The target is a phage related protein from Anoxybacillus.

Target sequence: MQIGEKQIGLKATPLALLYYKQAFNSDLIGDMMKMQSLADDPSTFDSVLLLQIAWAMAKAHEGVGKPFPDFTTWVAELDSFDFSDTTVMGAIMDEATDGFFRRSGRNGGNTK

Starting nanobody, numbered sequentially along the chain: EVQLVESGGGLVQPGGSLRLSCAASGFVFFLFKMSWVRQAPGKGLEWIGRIKAAGGTTYNPSLESLVTISRDNSKNTLYLQMNSLRAEDTATYYCARYSPLSPDPYFGMDYWGQGTTVTVSS

In silico complex, binder last:
């Protein structure tokens, strides 16, 4: 996906869960549940938490043994990130929820 | 407080087109998947489709050729475009929000609008 001027791959895999715990000493799934609850009230929404989840998925996309910047360095490299660009924030949320909470075998209808 | 308000319903002739709107407020709209659902008089709820936060869509196969769901996250608005309308498309049309933790496109809608009525009459 495109974030700022960069094309960034995101993978919602067990590797992302591991990287998230290593970097933030927290559980990615638990933090997603918290973030989704916070989104019910715009005054409590935490956009940094969403970026942390995106970072872990981006590192997982690159794979084991590949150099990858730490979260602060990674965020600093997003110098053109536009928080008014809700498409990017929505895409991060869609990727995370579809990857970690997917229900296989259910009817979903046709995708265009 | 979460609010969803549908508009754009009314009387339309067979073969006509109509665009419904759903104004959303009280939540971070651009993070939520959304749905349109309809209920014809005397019938149960019929799922029309789902749109993801970034805009990807999935439709009820029986309606796919007739409808297009879109969203404008900057205006907190969900849209339903309907074309080639027939009498059987007469229904109340509802905008609904998915719970972000629910995996099922047919279930897990946690907030619903009041609905807007579309009548297709020859």
């Amino acid at each position: 996906m495109q974030i700022g001027e960069k094309q960034i791959g995101l993978k919602a895999t067990p590797l992302a869960l591991l990287y998230y715990k290593q970097a933030f000493n927290s559980d990615l799934i638990g933090d997603m549940m918290k973030m989704q609850s916070l989104a019910d009230d715009p005054s409590t929404f935490d956009s940094v938490l969403l970026l942390q989840i995106a970072w872990a998925m981006a590192k997982a996309h690159e794979g084991v043994g590949k150099p990858f910047p730490d979260f602060t360095t990674w965020v600093a490299e997003l110098d053109s990130f536009d928080f008014s660009d809700t498409t990017v924030m929505g895409a991060i949320m869609d990727e995370a929820t579809d990857g970690f909470f997917r229900r296989s075998g259910r009817n979903g209808g046709n995708t265009k | 407080e979460v609010q969803l308000v549908e508009s754009g319903g009314g009387l339309v002739q067979p073969g006509g087109s109509l665009r419904l709107s759903c104004a959303a407020s009280g939540f971070v709209f651009f993070l939520f998947k959304m749905s349109w659902v309809r209920q014809a008089p005397g019938k149960g709820l019929e799922w029309i489709g789902r749109i993801k936060a970034a805009g990807g869509t999935t439709y009820n196969p029986s309606l796919e050729s007739l409808v297009t769901i879109s969203r404008d996250n900057s205006k907190n608005t969900l849209y339903l475009q309907m074309n080639s309308l027939r009498a059987e498309d007469t229904a109340t049309y509802y905008c609904a929000r998915y719970s972000p933790l629910s995996p099922d496109p047919y279930f897990g809608m946690d907030y619903w609008g009041q609905g807007t009525t579309v009548t297709v009459s020859s």

All structures are predicted, and every binding outcome is computed from their interfaces rather than measured.

## Step 1: Ala54Thr/Leu101Phe

The binder's Ala54, in CDR2, touches target Ala91 and hydrogen-bonds through its backbone to Asp94, while Leu101, in CDR3, meets target Met33, Gln36 and Phe101. The double mutant ranks far worse than the start. It cannot be placed reliably on the target, so contacts do not reveal which larger side chain is responsible.

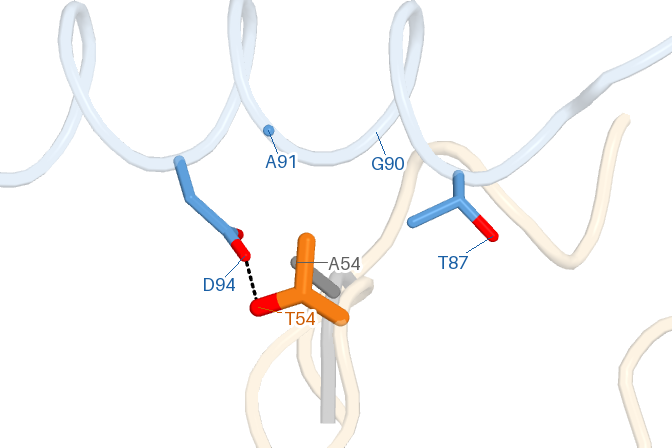
Ala54Thr near target Gly90, Ala91 and Asp94, with the old side chain gray, the new one orange and target residues blue. In every panel, a dashed line is a polar contact in that particular model; only those that persist from model to model count as bonds in the text.

## Step 2: Phe30Ser/Tyr106Asp

Phe30, in CDR1, rests against target Thr86 and Met89, and Tyr106, in CDR3, grazes the target loop from Asn107 to Gly109. Replacing both leaves the ranking about the same. Serine keeps only the Thr86 contact and aspartate finds no lasting partner, suggesting that neither ring is essential.

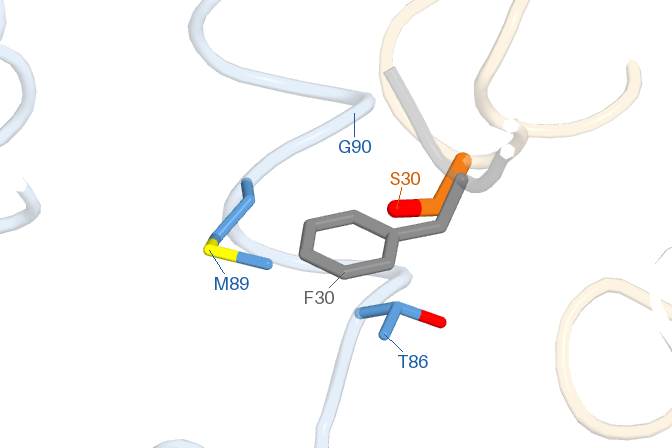
Phe30Ser beside target Thr86 and Met89.

## Step 3: Lys33His/Thr58His

In CDR1, Lys33 forms salt bridges with target Asp94 and Asp98 and a hydrogen bond with Thr97; in CDR2, Thr58 touches target Gly109. This variant is less likely to bind, by the model. No dependable pose emerges. Mostly neutral histidine is a poor salt-bridge partner, but either mutation could be responsible.

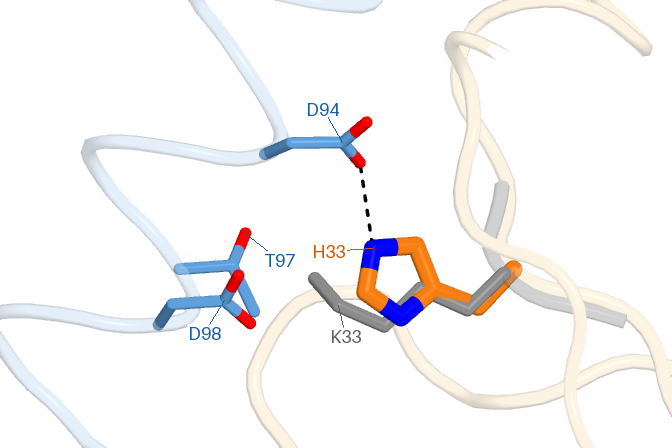
Lys33His with target Asp94, Thr97 and Asp98.

## Step 4: Phe27Tyr/Tyr106Pro

Phe27, in CDR1, lies against target Asp40, while Tyr106 skims the target's Asn107 to Gly109. The pair is computed to be neutral. Tyr27 only brushes target Ala39, Asp40 and Pro42, proline makes no stable contact, and the binder's Phe32 reaches target Gln36. These contacts seem to matter little.

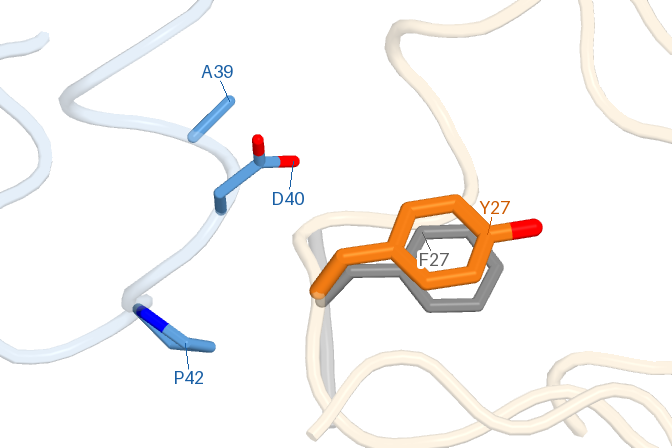
Phe27Tyr near target Ala39, Asp40 and Pro42.

## Step 5: Tyr59Trp/Tyr106Thr

Tyr59, in CDR2, contacts target Lys112 and is replaced along with the lightly engaged Tyr106. The variant ranks level with the start. Neither new residue holds a contact, so both positions appear peripheral.

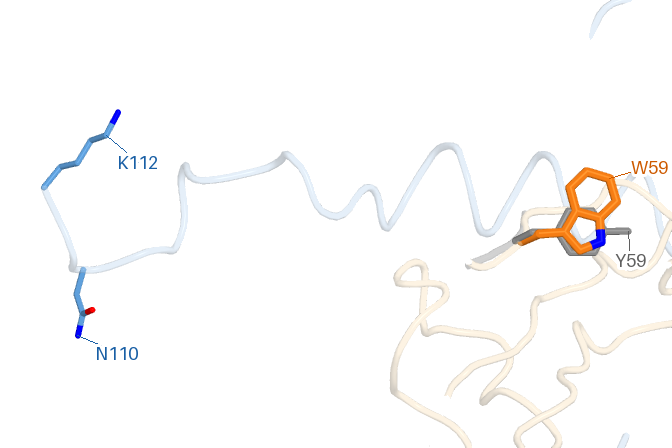
Tyr59Trp near target Asn110 and Lys112.

## Step 6: Asp104Tyr/Tyr106Lys

Asp104, in CDR3, touches target Arg103 and pairs with Arg106, close to the loop that the binder's Tyr106 grazes. Predicted binding is essentially unchanged. Tyr104 hydrogen-bonds to the backbone of target Ser104, Lys106 has no regular partner, and the binder's Leu31 loses target Met89. The salt bridge appears replaceable.

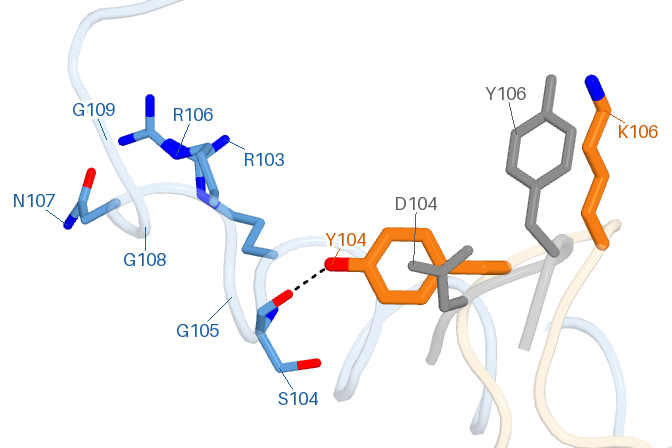
Asp104Tyr/Tyr106Lys along target Arg103 to Gly109.

## Step 7: Pro103Ser

Pro103, in CDR3, sits against target Phe101 and Arg103. Serine ranks better, and this variant replaces the start as the best design so far. The new side chain hydrogen-bonds to the backbone of target Phe101, which proline cannot do and which plausibly explains the gain.

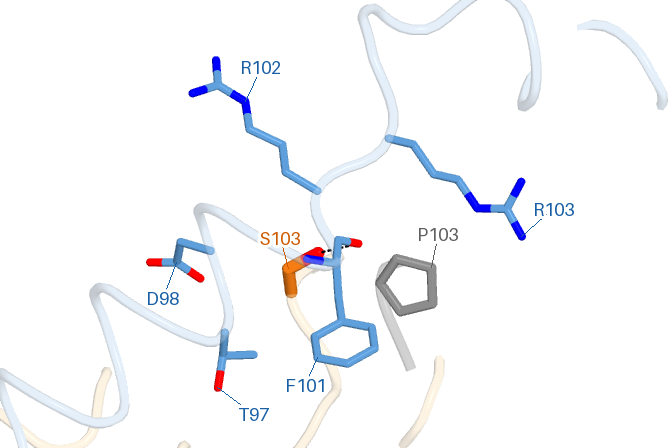
Pro103Ser beside target Phe101, Arg102 and Arg103.

## Step 8: Lys33Gly/Arg97Pro

Both original residues form salt bridges: Lys33 with target Asp94 and Asp98, and Arg97, in CDR3, with target Asp40. The mutant ranks about the same as the best design so far and is not kept. Glycine loses contact, Pro97 meets target Leu38, and the pose shifts. CDR1 gives up contacts with target Ala39 and Asp40 but gains others with Gln36, Leu38 and Phe45, which may compensate.

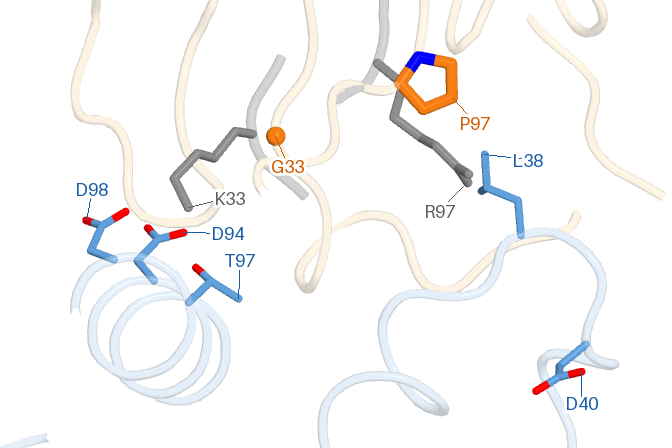
Lys33Gly/Arg97Pro with target Leu38, Asp40, Asp94 and Asp98.

## Step 9: Ser99Thr/Ser103Lys

Within CDR3, Ser99 scarcely reaches target Gln36, and Ser103 bonds to the backbone of target Phe101. The change is computed to be unfavorable. Thr99 is unengaged, Lys103 lies against target Arg102, and the binder's Leu31 loses target Met89. Losing the hydrogen bond may contribute, although the mutations are not tested separately.

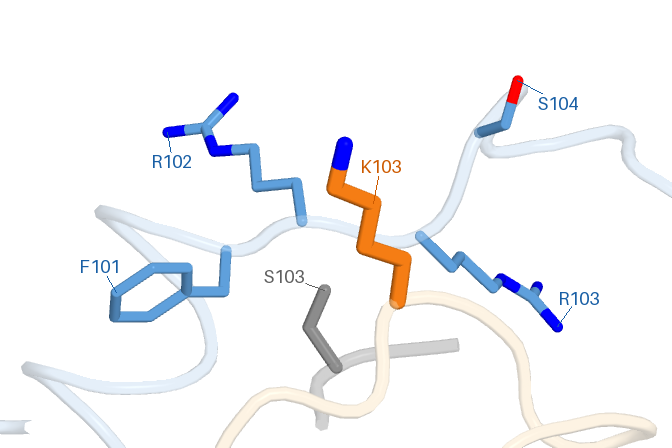
Ser103Lys near target Phe101 and Arg102, with the old binder overlaid on the new pose.

## Step 10: Ser102Pro/Ser103Gln

Ser102 lightly touches target Thr97, and its neighbor Ser103 bonds to target Phe101. Mutating both makes binding less likely, by the model. In a shifted pose, Pro102 meets target Phe101 and Gln103 only brushes target Gln36. Contacts gained by the binder's Lys33 and Leu101 apparently fail to offset the losses, including the bond at position 103.

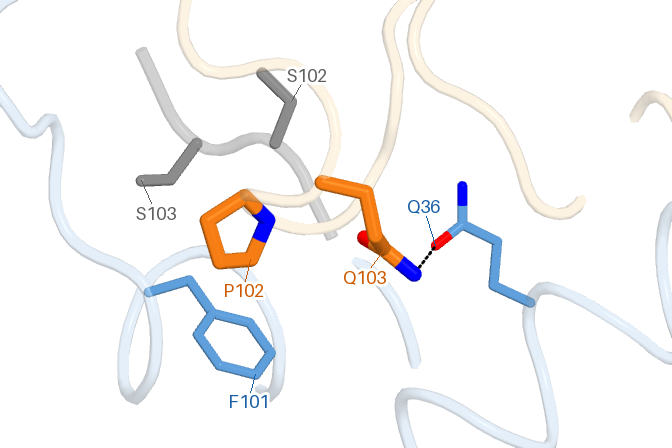
Ser102Pro/Ser103Gln near target Gln36 and Phe101, with the old binder overlaid on the new pose.

## Step 11: Ala53Gly/Ser102Asp

Ala53, in CDR2, fits against target Gly90 and bonds through its backbone to Asp94; Ser102 grazes target Thr97. The result ranks far worse. Glycine keeps only the backbone bond, Asp102 finds no partner, and the binder moves, breaking its Lys33 salt bridge to target Asp94. Either the missing methyl group or an added negative charge near the acidic helix could be the cause.

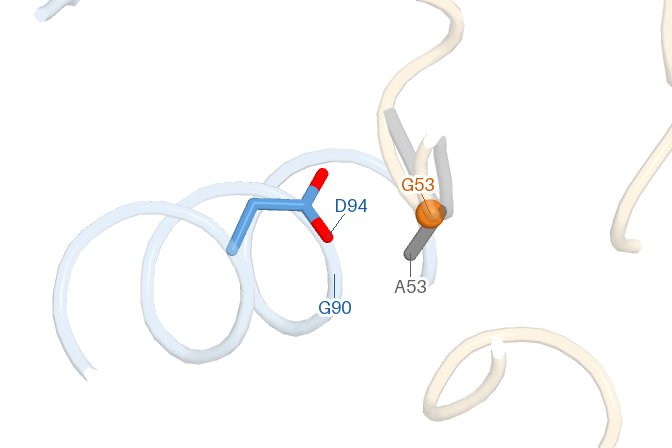
Ala53Gly beside target Gly90 and Asp94.

## Step 12: Pro100Ile/Ser103Trp

Pro100, in CDR3, contacts only target Gln36, while Ser103 bonds to target Phe101. The pair is computed to be favorable and is carried forward. The pose shifts, with Ile100 touching target Met35, Gln36 and Met93 and bonding through its backbone to Gln36 and Thr97. Trp103 keeps the hydrogen bond and also covers target Phe101 and Arg102. Both probably bury more nonpolar surface, though neither can be credited alone.

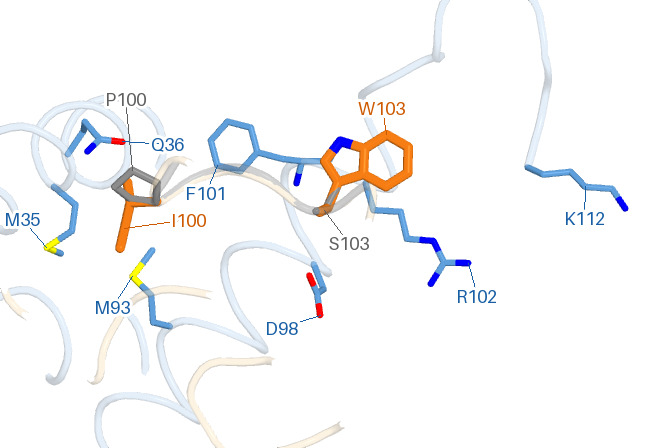
Pro100Ile/Ser103Trp with target Met35, Gln36, Met93, Phe101 and Arg102.

## Step 13: Lys33Arg

Lys33 bridges target Asp94 and Asp98. With arginine, the design is about as likely to bind, by the model, and lysine stays. Arg33 preserves both salt bridges and adds contacts with target Thr97 and the Asp94 backbone, gains perhaps balanced by losses at the binder's Leu31 and Ile100.

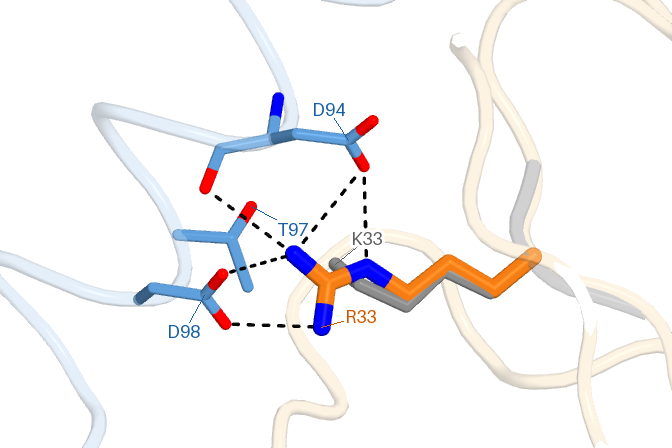
Lys33Arg with target Asp94, Thr97 and Asp98.

## Step 14: Val28Phe

Val28, in CDR1, nestles among target Ala39, Pro42 and Phe45 and shares a backbone hydrogen bond with Ala39. Phenylalanine ranks worse. It retains Pro42 and Phe45 but loses Ala39 altogether, and the binder's Leu31 and Ile100 also lose contacts. This ring may fit only by displacing the backbone.

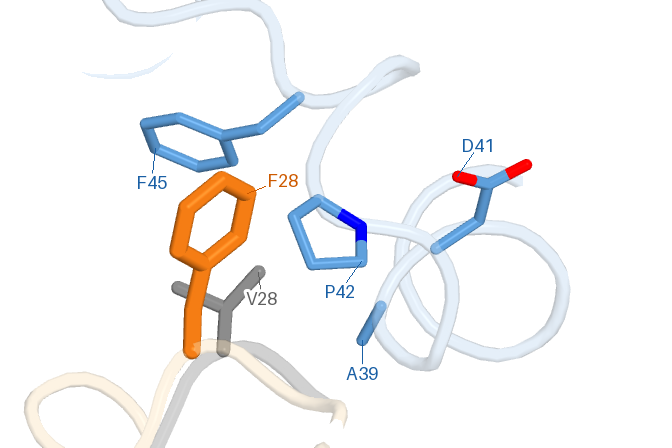
Val28Phe near target Ala39, Pro42 and Phe45.

## Step 15: Val28Trp/Ile100Phe

Val28 touches target Ala39, Pro42 and Phe45, and Ile100 lies against target Met35, Gln36 and Met93. The double mutant is more likely to bind, by the model, and becomes the best design so far. Trp28 keeps all of valine's interactions, extends to target Met35, Leu38 and Thr44, and hydrogen-bonds to the Asp41 backbone. Its indole NH, which phenylalanine lacks, may help seat the ring. Phe100 adds target Ala39 but loses isoleucine's backbone bonds.

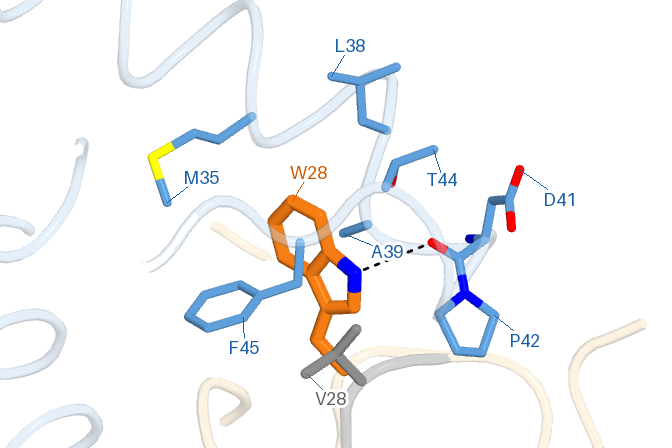
Val28Trp among target Met35, Leu38, Ala39, Asp41 and Phe45.

## Step 16: Phe100Trp/Gly108Asp

In CDR3, Phe100 contacts target Met35, Gln36, Ala39 and Met93, and the binder's Gly108 pairs backbones with target Asn110. Together the mutations are computed to be unfavorable. Trp100 adds target Thr97 and a backbone bond to Gln36, but Asp108 disengages, and the shifted binder loses contacts at Phe27, Leu101 and Phe107. Either larger residue may crowd the loop.

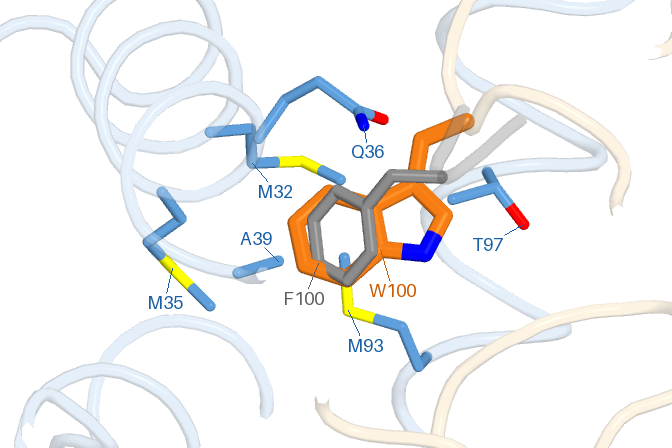
Phe100Trp among target Met35, Gln36, Ala39, Met93 and Thr97.

## Step 17: Trp28Val

Trp28 spans the target pocket formed by Met35, Leu38, Ala39, Pro42, Thr44 and Phe45. Restoring valine ranks worse. It reaches only Ala39, Pro42 and Phe45, and the binder's Val2, Phe27 and Phe30 lose contacts. Because Phe100 remains, this comparison isolates a predicted benefit of tryptophan itself.

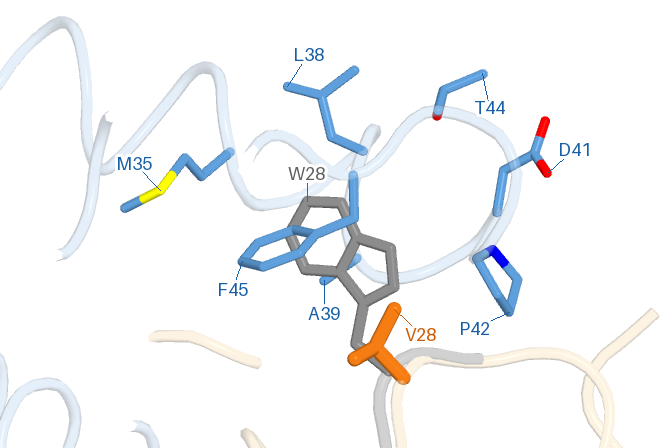
Trp28Val among target Met35, Leu38, Ala39, Pro42 and Phe45.

## Step 18: Trp28Ala

Besides filling that pocket, Trp28 hydrogen-bonds to the backbones of target Ala39 and Asp41. By the model, the alanine variant is less likely to bind. Only the Ala39 bond survives at this position, suggesting that it cannot substitute for a well-fitted side chain.

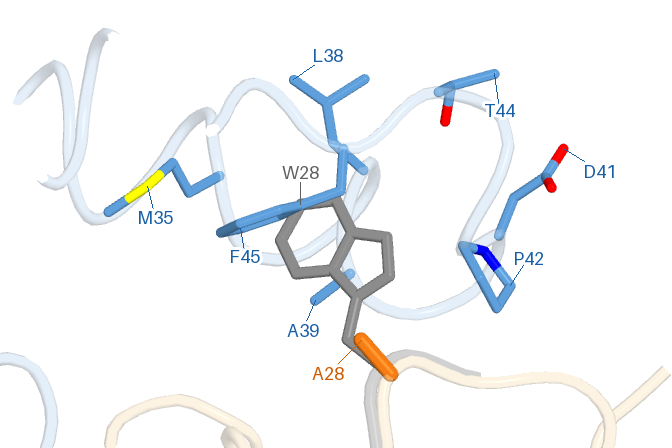
Trp28Ala among target Ala39, Asp41, Pro42 and Phe45.

## Step 19: Lys33Glu

Lys33 pairs with target Asp94 and Asp98 and hydrogen-bonds to Thr97. Reversing its charge is computed to be unfavorable. Glu33 lies close to target Asp98, and the pose shifts. Since glycine is tolerated here alongside Arg97Pro, repulsion may matter more than the missing salt bridges.

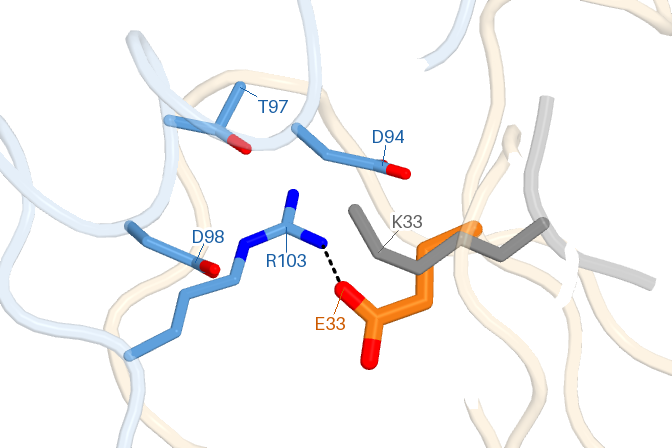
Lys33Glu with target Asp94, Thr97 and Asp98.

## The resulting design and the target's preferences

The best design overall is that of step 15. It carries Val28Trp/Pro100Phe/Pro103Trp relative to the start, ranks far better than the start, and has a confidently predicted interface.

Final sequence: EVQLVESGGGLVQPGGSLRLSCAASGFWFFLFKMSWVRQAPGKGLEWIGRIKAAGGTTYNPSLESLVTISRDNSKNTLYLQMNSLRAEDTATYYCARYSFLSWDPYFGMDYWGQGTTVTVSS

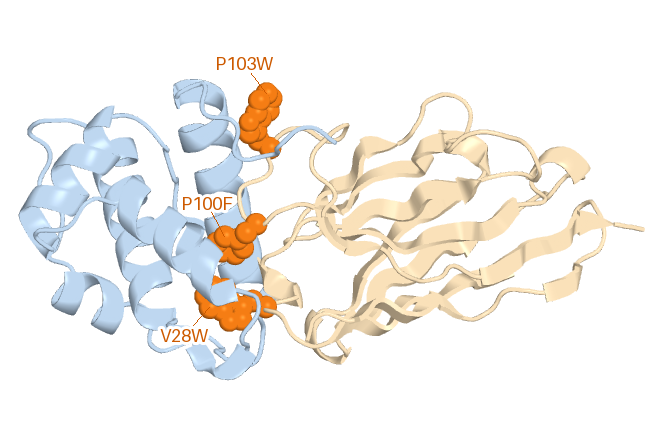
The final complex, with the target pale blue, the binder pale orange and the side chains that differ from the start as orange spheres.

The predictions favor large nonpolar side chains that match the target's shape. The clearest case is tryptophan at binder position 28, which fills the pocket between target Met35 and Phe45 while bonding to its backbone. Position 100 suits isoleucine or phenylalanine against target Met35 and Met93, although neither is tested alone against proline. At position 103, hydrogen-bonding serine is preferred to proline, and the final tryptophan lies against target Phe101 and Arg102. The binder's Leu31 and Leu101 extend this nonpolar surface.

Opposite target Asp94 and Asp98, position 33 accepts lysine or arginine, alongside the binder's Lys52, Ala53 and Ala54. Positions 27, 30, 59, 104 and 106 tolerate the substitutions tried.

The predictions disfavor glutamate at 33 and phenylalanine, valine or alanine at 28. Paired mutations also argue for caution with lysine or glutamine at 103, with Lys33His/Thr58His and Phe100Trp/Gly108Asp, and especially with replacing Ala53 or Ala54, since each of the largest setbacks includes such a change.